# Variants of an antibody Fv against the protease Prp

The target is the ribosomal processing cysteine protease Prp from Anaerofustis.

Target sequence: MIDISIDIKSDFIETIKLSGHAESNEKGKDLICCSISTLTISLINALTEIAKANIKADISEGFTLIEVNEKDKDKRLKSDILTKSFMLSVKGIEEENPEFIKLNITEE

Starting Fv, with VH and VL each numbered sequentially: VH: QVQLQESGPGLVKPSQTLSLTCSFSGFSLDDEDIVVGWIRQPSGKGLEWLAHIYHDDSSYYNPSLKSRLTISKDTSKNQVSLKITSVTAADTAVYFCARGPKIGRSLDSWGQGTLVTVSS VL: DIQMTQSTSSLSASVGDRVTITCRASQSIYSSLNWYQQKPGKAVKLLIYWADDLESGVPSRFSGSGSGTDYTLTISSLQQEDFATYFCQQYEYDTWTFGQGTKLEIK

Predicted starting complex, target first:
Amino acid sequence: MIDISIDIKSDFIETIKLSGHAESNEKGKDLICCSISTLTISLINALTEIAKANIKADISEGFTLIEVNEKDKDKRLKSDILTKSFMLSVKGIEEENPEFIKLNITEE
Amino acid sequence: QVQLQESGPGLVKPSQTLSLTCSFSGFSLDDEDIVVGWIRQPSGKGLEWLAHIYHDDSSYYNPSLKSRLTISKDTSKNQVSLKITSVTAADTAVYFCARGPKIGRSLDSWGQGTLVTVSS
Amino acid sequence: DIQMTQSTSSLSASVGDRVTITCRASQSIYSSLNWYQQKPGKAVKLLIYWADDLESGVPSRFSGSGSGTDYTLTISSLQQEDFATYFCQQYEYDTWTFGQGTKLEIK
Repeated sequence: MIDISIDIKSDFIETIKLSGHAESNEKGKDLICCSISTLTISLINALTEIAKANIKADISEGFTLIEVNEKDKDKRLKSDILTKSFMLSVKGIEEENPEFIKLNITEE
Repeated sequence: QVQLQESGPGLVKPSQTLSLTCSFSGFSLDDEDIVVGWIRQPSGKGLEWLAHIYHDDSSYYNPSLKSRLTISKDTSKNQVSLKITSVTAADTAVYFCARGPKIGRSLDSWGQGTLVTVSS
Repeated sequence: DIQMTQSTSSLSASVGDRVTITCRASQSIYSSLNWYQQKPGKAVKLLIYWADDLESGVPSRFSGSGSGTDYTLTISSLQQEDFATYFCQQYEYDTWTFGQGTKLEIK
């Protein structure tokens, strides 16, 4: 089970946390882990290289934490588009694979 | 009060296995939010990370030394141990254990260190 | 895998000076960086974590900054007790790498 937590504050995605692994030896679950890992790495790279946003990220085996604390309006807009694109993609994967992915969204 | 103390042999001969123990108080390694690690410092040199361990025995090693290192824990004794095989004079150093939160790996508490000399 | 470089091994400054110590990563580490102070005969002390967060009990004259590959520790007004060696440490990808250290000497 991969747990994905997304924290939204004032319509802005502030924190993304991923933890856990898809269970080993299941047919097709290597593809789900790869998809989530690819989306996560792509997001981190897009935030830093395309949006030029200052982020904090702890990238570890079975755990990734991303914090977006950007105050520049242009960079905030670009970051928001990227993080919401990530959320949309993960929602789609969860809907097709609810036994492997749990998405939790917290809004303030 | 968090406290860590290293213990080791002081002197070890080349080619032998160096065994170190970190005894601690003020926290438990059953806490999934804690990491304990080993760092060494040769005389007049910088700090070198060796290994660290989590509550679930997940263990990580300095890649340049990995084949010679084993980290383990005994939660009931509040101890973390490190073994270094096939030691040479290059392993002469002060050995520290340290702990911190799992997130951030900010080593907020260090032992005073124990000197280990590798000499015939 | 990730190398941390503190290009200045020794730095001399006077009490009251602003001092900057630099640390460069061989690849982006996304602010996963801590700063430590070591004095002879003393336990190593954490100063800054997550690149820019001040550890409790550390004087406010210490600050951290940086992003990507380039990080700095700043002492805004150097005090006599700040004579020490300063190390950065990265922790991305389940490995820890320390910089070589910068020895700060007060004149």

All structures and binding effects described here are inferred by computation rather than measured.

## Round 1: VL S32R

With VL S32R, in CDR-L1, computed binding goes down sharply. The serine hydrogen bonds to the backbone of target A57, whereas the arginine variant cannot be placed reliably on the target. A long, charged side chain may simply not fit so close to the target's strand. The starting design remains the reference, the best variant so far and the basis for the next edit.

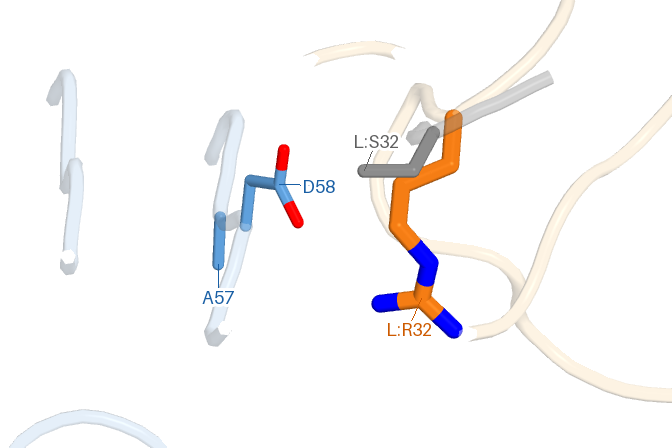
VL S32R beside target A57 and D58, with the old side chain in gray, the new one in orange and target residues in blue. Only one of the repeated predictions is pictured each time, with dashes for its possible hydrogen bonds; the text goes by what most predictions agree on, which may be fewer bonds.

## Round 2: VH I103V

The CDR-H3 edit VH I103V leaves predicted binding about the same. Isoleucine and valine both rest against target F63, so the extra carbon of isoleucine appears to add little to this hydrophobic contact. The reference keeps isoleucine.

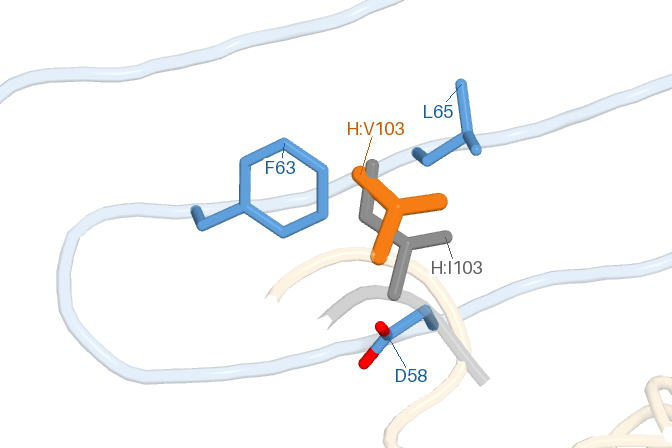
VH I103V with target D58, F63 and L65.

## Round 3: VL Y30M

Predicted binding is weaker with VL Y30M, in CDR-L1. The tyrosine lies against target I44, T48, I55, A57 and I59, a largely hydrophobic patch where helix meets strand, and its backbone hydrogen bonds to that of target A57. The methionine variant yields no dependable model of the complex, but a flexible chain plausibly covers this patch less well than a broad ring. Tyrosine stays.

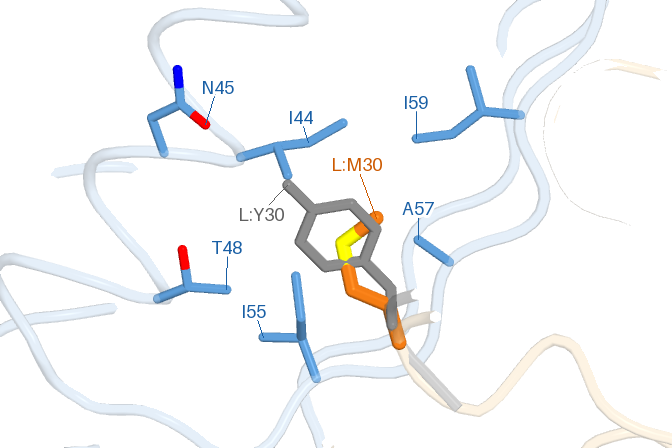
VL Y30M among target I44, T48, I55, A57 and I59.

## Round 4: VL E92Q

VL E92Q, in CDR-L3, makes predicted binding much stronger. The glutamate touches target I59 and hydrogen bonds to its backbone, but also brings a negative charge close to target D58. Glutamine, similar in shape and neutral, bonds to the backbone of both target A57 and I59. Relief of repulsion and the amide's ability to donate a hydrogen bond probably both contribute. This variant becomes the reference.

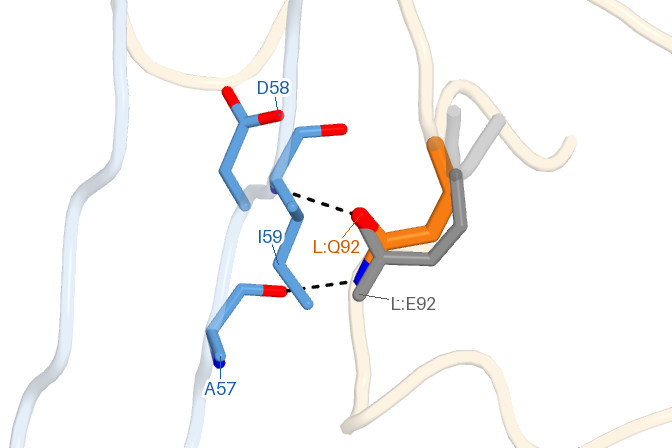
VL E92Q alongside target A57, D58 and I59.

## Round 5: VL S31Y

Computed binding goes down with the CDR-L1 edit VL S31Y. Tyrosine contacts target K56, as serine does, but VL W50 loses a backbone hydrogen bond to target K56 and its packing against target D58. The bulky ring seems to disturb its neighbour without finding a new partner, and the edit is dropped.

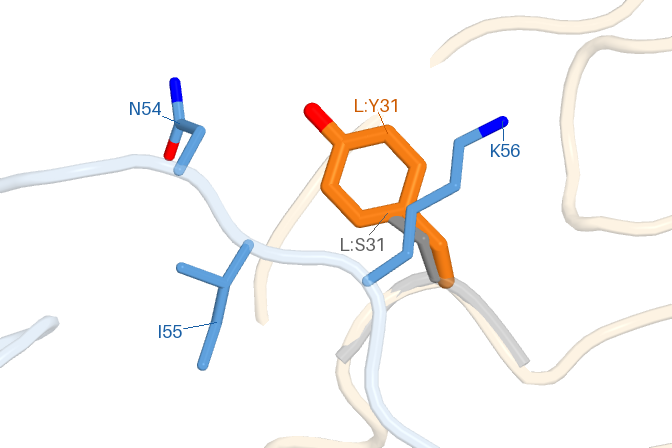
VL S31Y near target N54, I55 and K56.

## Round 6: VL S32Y

VL S32Y gives far weaker predicted binding and is set aside. As with arginine, no trustworthy bound arrangement emerges, so the new contacts are unknown. Both results suggest that the space serine occupies beside the backbone of target A57 is too tight for a large side chain.

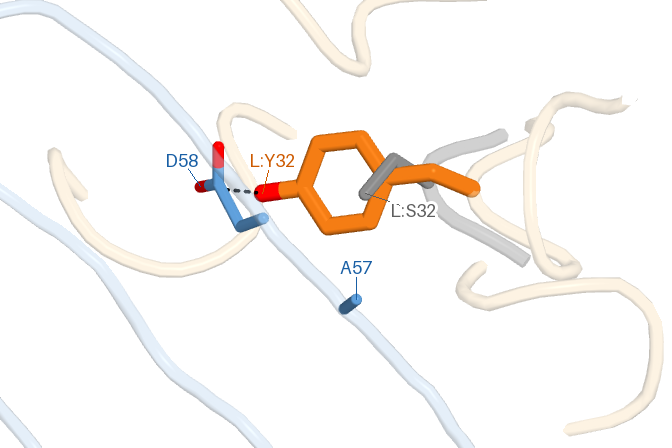
VL S32Y with target A57 and D58.

## Round 7: VH R105H

After VH R105H, in CDR-H3, predicted binding is weaker. Arginine forms a salt bridge with target D58 and a hydrogen bond to target S60, while histidine only grazes the aspartate. Being shorter and mostly uncharged, histidine probably lacks both the reach and the charge this site favors. Arginine is retained.

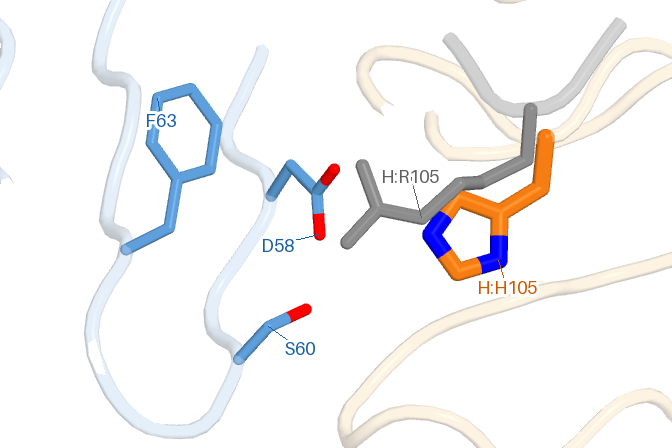
VH R105H near target D58, S60 and F63.

## Round 8: VL Y30F

Computed binding hardly moves with VL Y30F. Phenylalanine gives up contact with target I55 but still covers target I44, T48, A57 and I59, and the backbone hydrogen bond persists. Elsewhere, VL D94 gains a hydrogen bond to the backbone of target E61 while approaching its like charge. The ring appears to matter more than the hydroxyl, and the reference is unchanged.

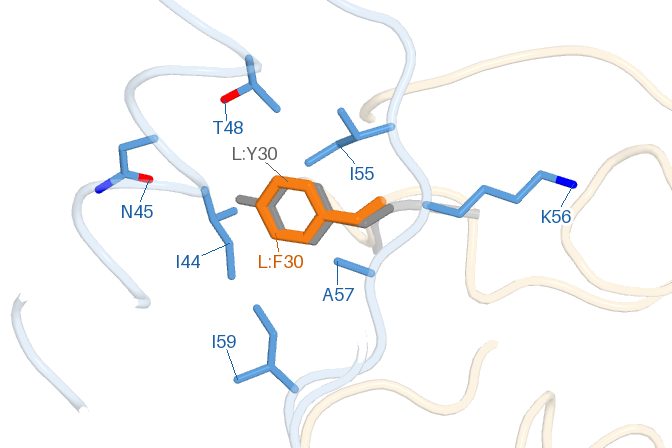
VL Y30F among target I44, T48, I55, A57 and I59.

## Round 9: VL Q92V

With VL Q92V, computed binding goes down. Valine bonds to target I59 through its main chain, but cannot reproduce glutamine's hydrogen bond to target A57. Its neighbour VL Y93 loses backbone pairing with target I59, and VL D94 again bonds to the backbone of target E61, close to its charge. A neutral polar side chain seems best suited to this exposed backbone, so glutamine stays.

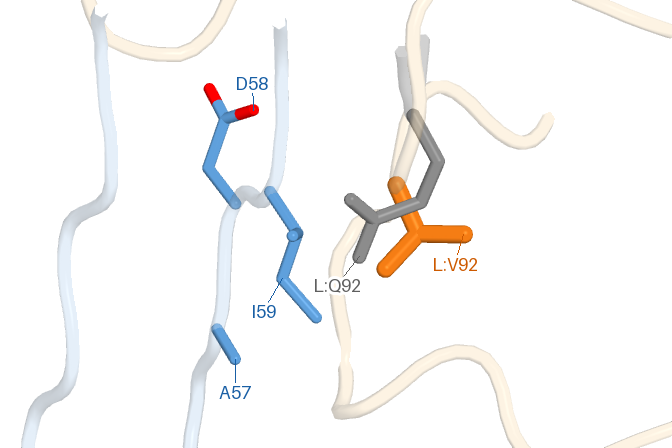
VL Q92V beside target A57, D58 and I59.

## Round 10: VL D94P

Predicted binding is much weaker with VL D94P, in CDR-L3. In the reference the aspartate only brushes target S60, which does not explain so large a loss, and the variant's placement is uncertain. Proline restricts the backbone and removes its amide hydrogen, so it may distort the loop that runs along the target's strand. The edit is discarded.

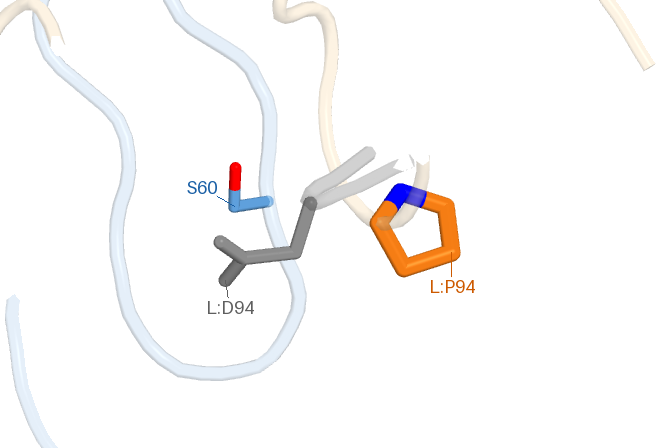
VL D94P near target S60, with the variant laid onto the earlier design's pose.

## Round 11: VL Y93E

The CDR-L3 edit VL Y93E weakens predicted binding. Glutamate preserves the main-chain hydrogen bond with target I59 but loses the tyrosine's packing against that residue. A charged side chain is presumably a poor partner for the hydrophobic isoleucine, and the reference keeps tyrosine.

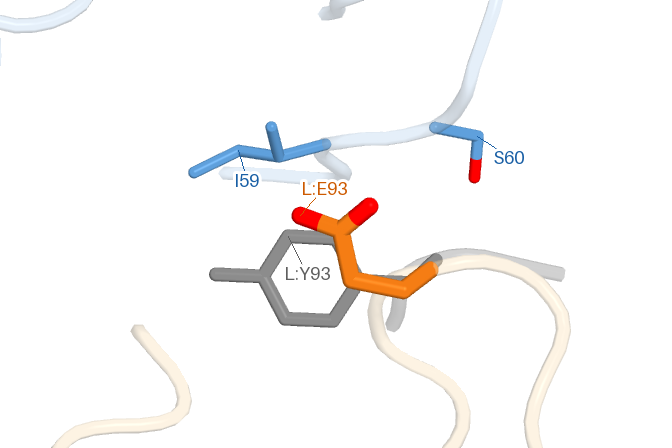
VL Y93E with target I59 and S60.

## Round 12: VL Y30Q

Computed binding goes down steeply with VL Y30Q. Glutamine retains the backbone hydrogen bond and touches target I44 and A57, but no longer covers target T48, I55 or I59. A new backbone hydrogen bond from VH G104 to target D58 does not compensate. Together with methionine and phenylalanine, this points to a preference for an aromatic ring, and tyrosine is kept.

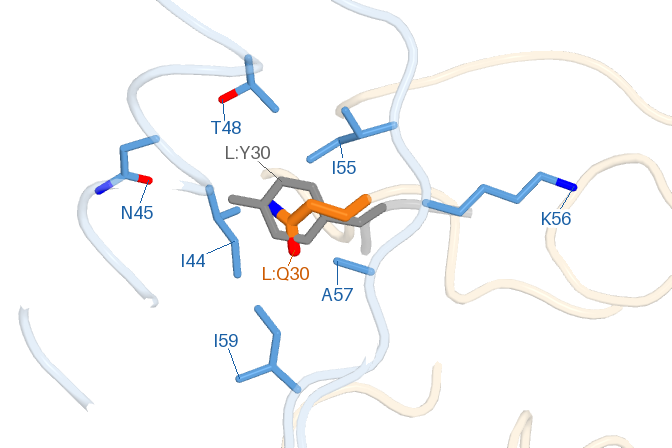
VL Y30Q among target I44, T48, I55, A57 and I59.

## Round 13: VL S31G

VL S31G makes little difference to predicted binding. Glycine has no persistent contact with the target, so serine's packing against target K56 disappears, as does the salt bridge from VL D53 to that lysine. These interactions apparently contribute little here, or are offset in ways the contacts do not show. The reference stands.

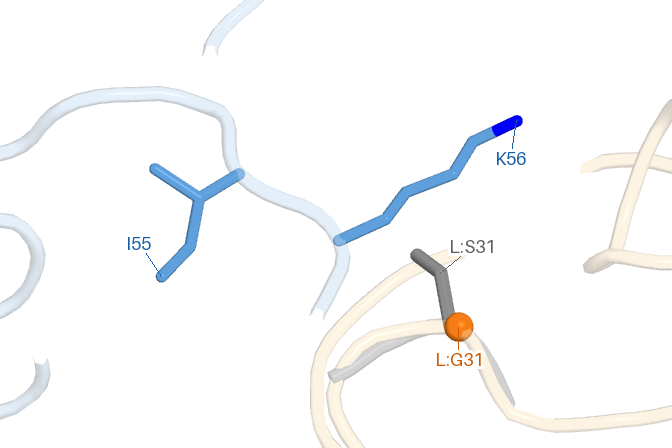
VL S31G beside target I55 and K56.

## Round 14: VL S31N

With VL S31N, computed binding goes up. Asparagine maintains the contact with target K56 and adds hydrogen bonds to target N54 and the backbone of target I55. The backbone of framework residue VL G66 also bonds to target N54, although VL W50 loses its backbone bond to the lysine. The compact amide seems to reach polar partners that serine cannot. The new reference carries VL E92Q + VL S31N.

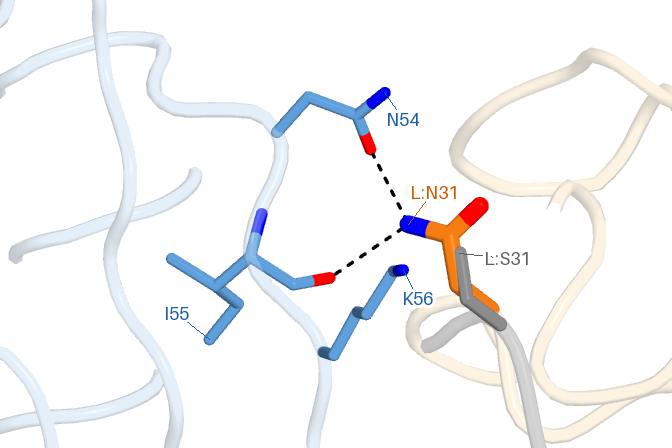
VL S31N with target N54, I55 and K56.

## Round 15: VH Y60H

Predicted binding is essentially unchanged by VH Y60H, in CDR-H2. Tyrosine makes only glancing contact with target E61, and histidine makes none that lasts. The position is probably too peripheral for this exchange to matter, and the edit is not carried forward.

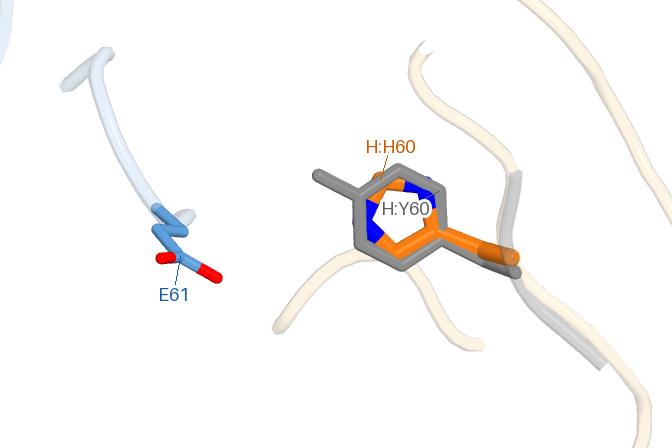
VH Y60H and target E61.

## Round 16: VL N31V

VL N31V leaves predicted binding far weaker. Valine still rests against target K56, but its nonpolar side chain cannot hydrogen bond to target N54 or I55. The bond from VL G66 to target N54 and the salt bridge from VL D52 to target K56 also vanish. Since glycine is tolerated in place of serine, the branched side chain may disturb its surroundings in addition to removing the amide. Asparagine stays.

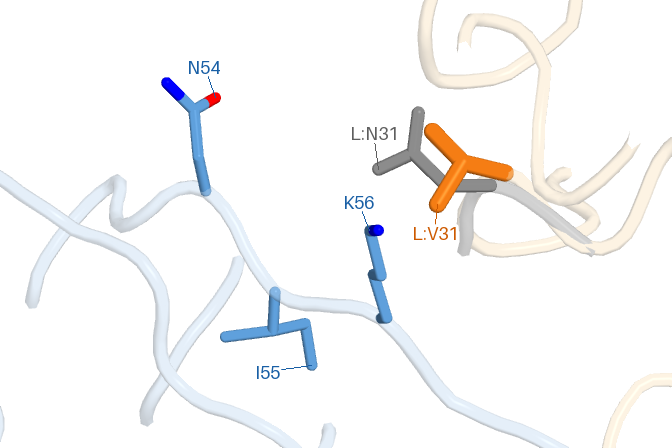
VL N31V near target N54, I55 and K56.

## Round 17: VH R105L

For VH R105L, computed binding goes down. Leucine scarcely reaches target D58 and forms neither the salt bridge nor the hydrogen bond to target S60, and VL G66 loses its bond to target N54. As with histidine, the likely cause is the loss of a long, positively charged side chain. The reference retains arginine.

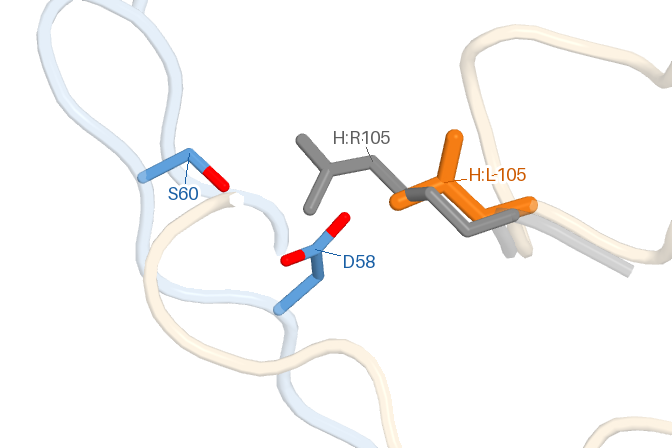
VH R105L beside target D58 and S60.

## Round 18: VL Y91F

Predicted binding is stronger with VL Y91F, in CDR-L3. Either ring lies against target D58. Elsewhere, VL D94 gains a backbone hydrogen bond to target S60, while VL S32 loses its bond to the backbone of target A57. This exchange does not clearly explain the gain, though removing the hydroxyl may let the loop settle differently. The edit joins the reference.

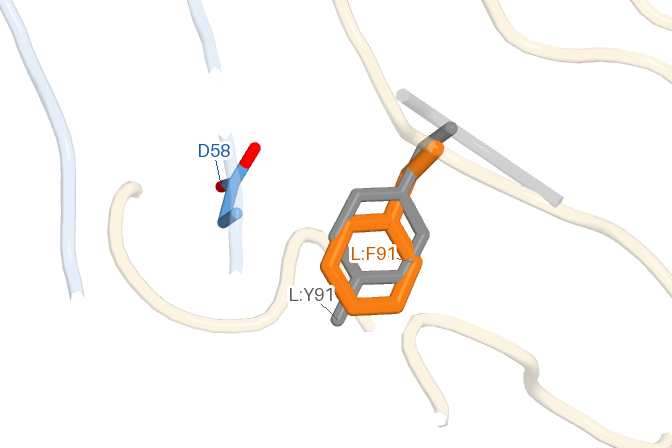
VL Y91F with target D58.

## VL S31N + VL Y91F + VL E92Q

The best design overall combines VL S31N + VL Y91F + VL E92Q with an unchanged VH. Its predicted binding is much stronger than that of the starting Fv, and its interface is modelled with confidence.

Final sequence: VH: QVQLQESGPGLVKPSQTLSLTCSFSGFSLDDEDIVVGWIRQPSGKGLEWLAHIYHDDSSYYNPSLKSRLTISKDTSKNQVSLKITSVTAADTAVYFCARGPKIGRSLDSWGQGTLVTVSS VL: DIQMTQSTSSLSASVGDRVTITCRASQSIYNSLNWYQQKPGKAVKLLIYWADDLESGVPSRFSGSGSGTDYTLTISSLQQEDFATYFCQQFQYDTWTFGQGTKLEIK

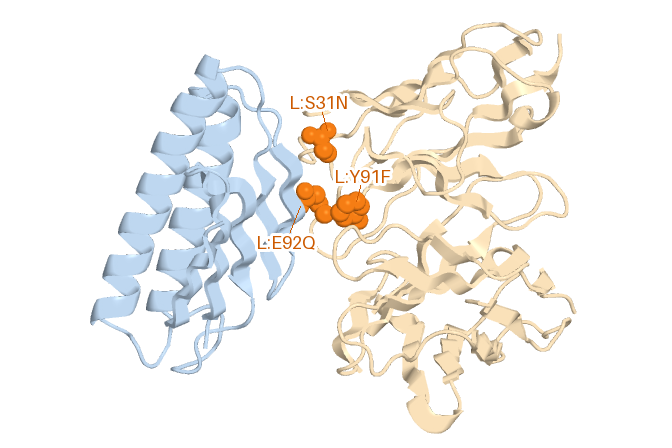
The whole final complex, with the target in pale blue, the binder in pale orange and side chains that differ from the start as orange spheres.

The predictions favor a binder that follows the target's strand from I55 to S60, satisfying its backbone and covering the adjacent hydrophobic patch. That means an aromatic ring at VL 30, where tyrosine and phenylalanine perform alike, and neutral amides for hydrogen bonding, asparagine at VL 31 and glutamine at VL 92. Phenylalanine is preferred to tyrosine at VL 91, against target D58, and tyrosine to glutamate at VL 93, against target I59.

Around this core, the predictions favor complementary charge, most clearly arginine at VH 105 opposite target D58. Isoleucine or valine serves at VH 103, against target F63. VL D52 and VL D53 pair with target K56, and VL W50 lies against it, although no edit tests these positions directly.

The changes to avoid, on these predictions, are large side chains at VL 32, tyrosine or valine at VL 31, nonaromatic residues at VL 30, negative charge at VL 92 or VL 93, valine at VL 92, proline at VL 94, and shorter, uncharged replacements for VH R105.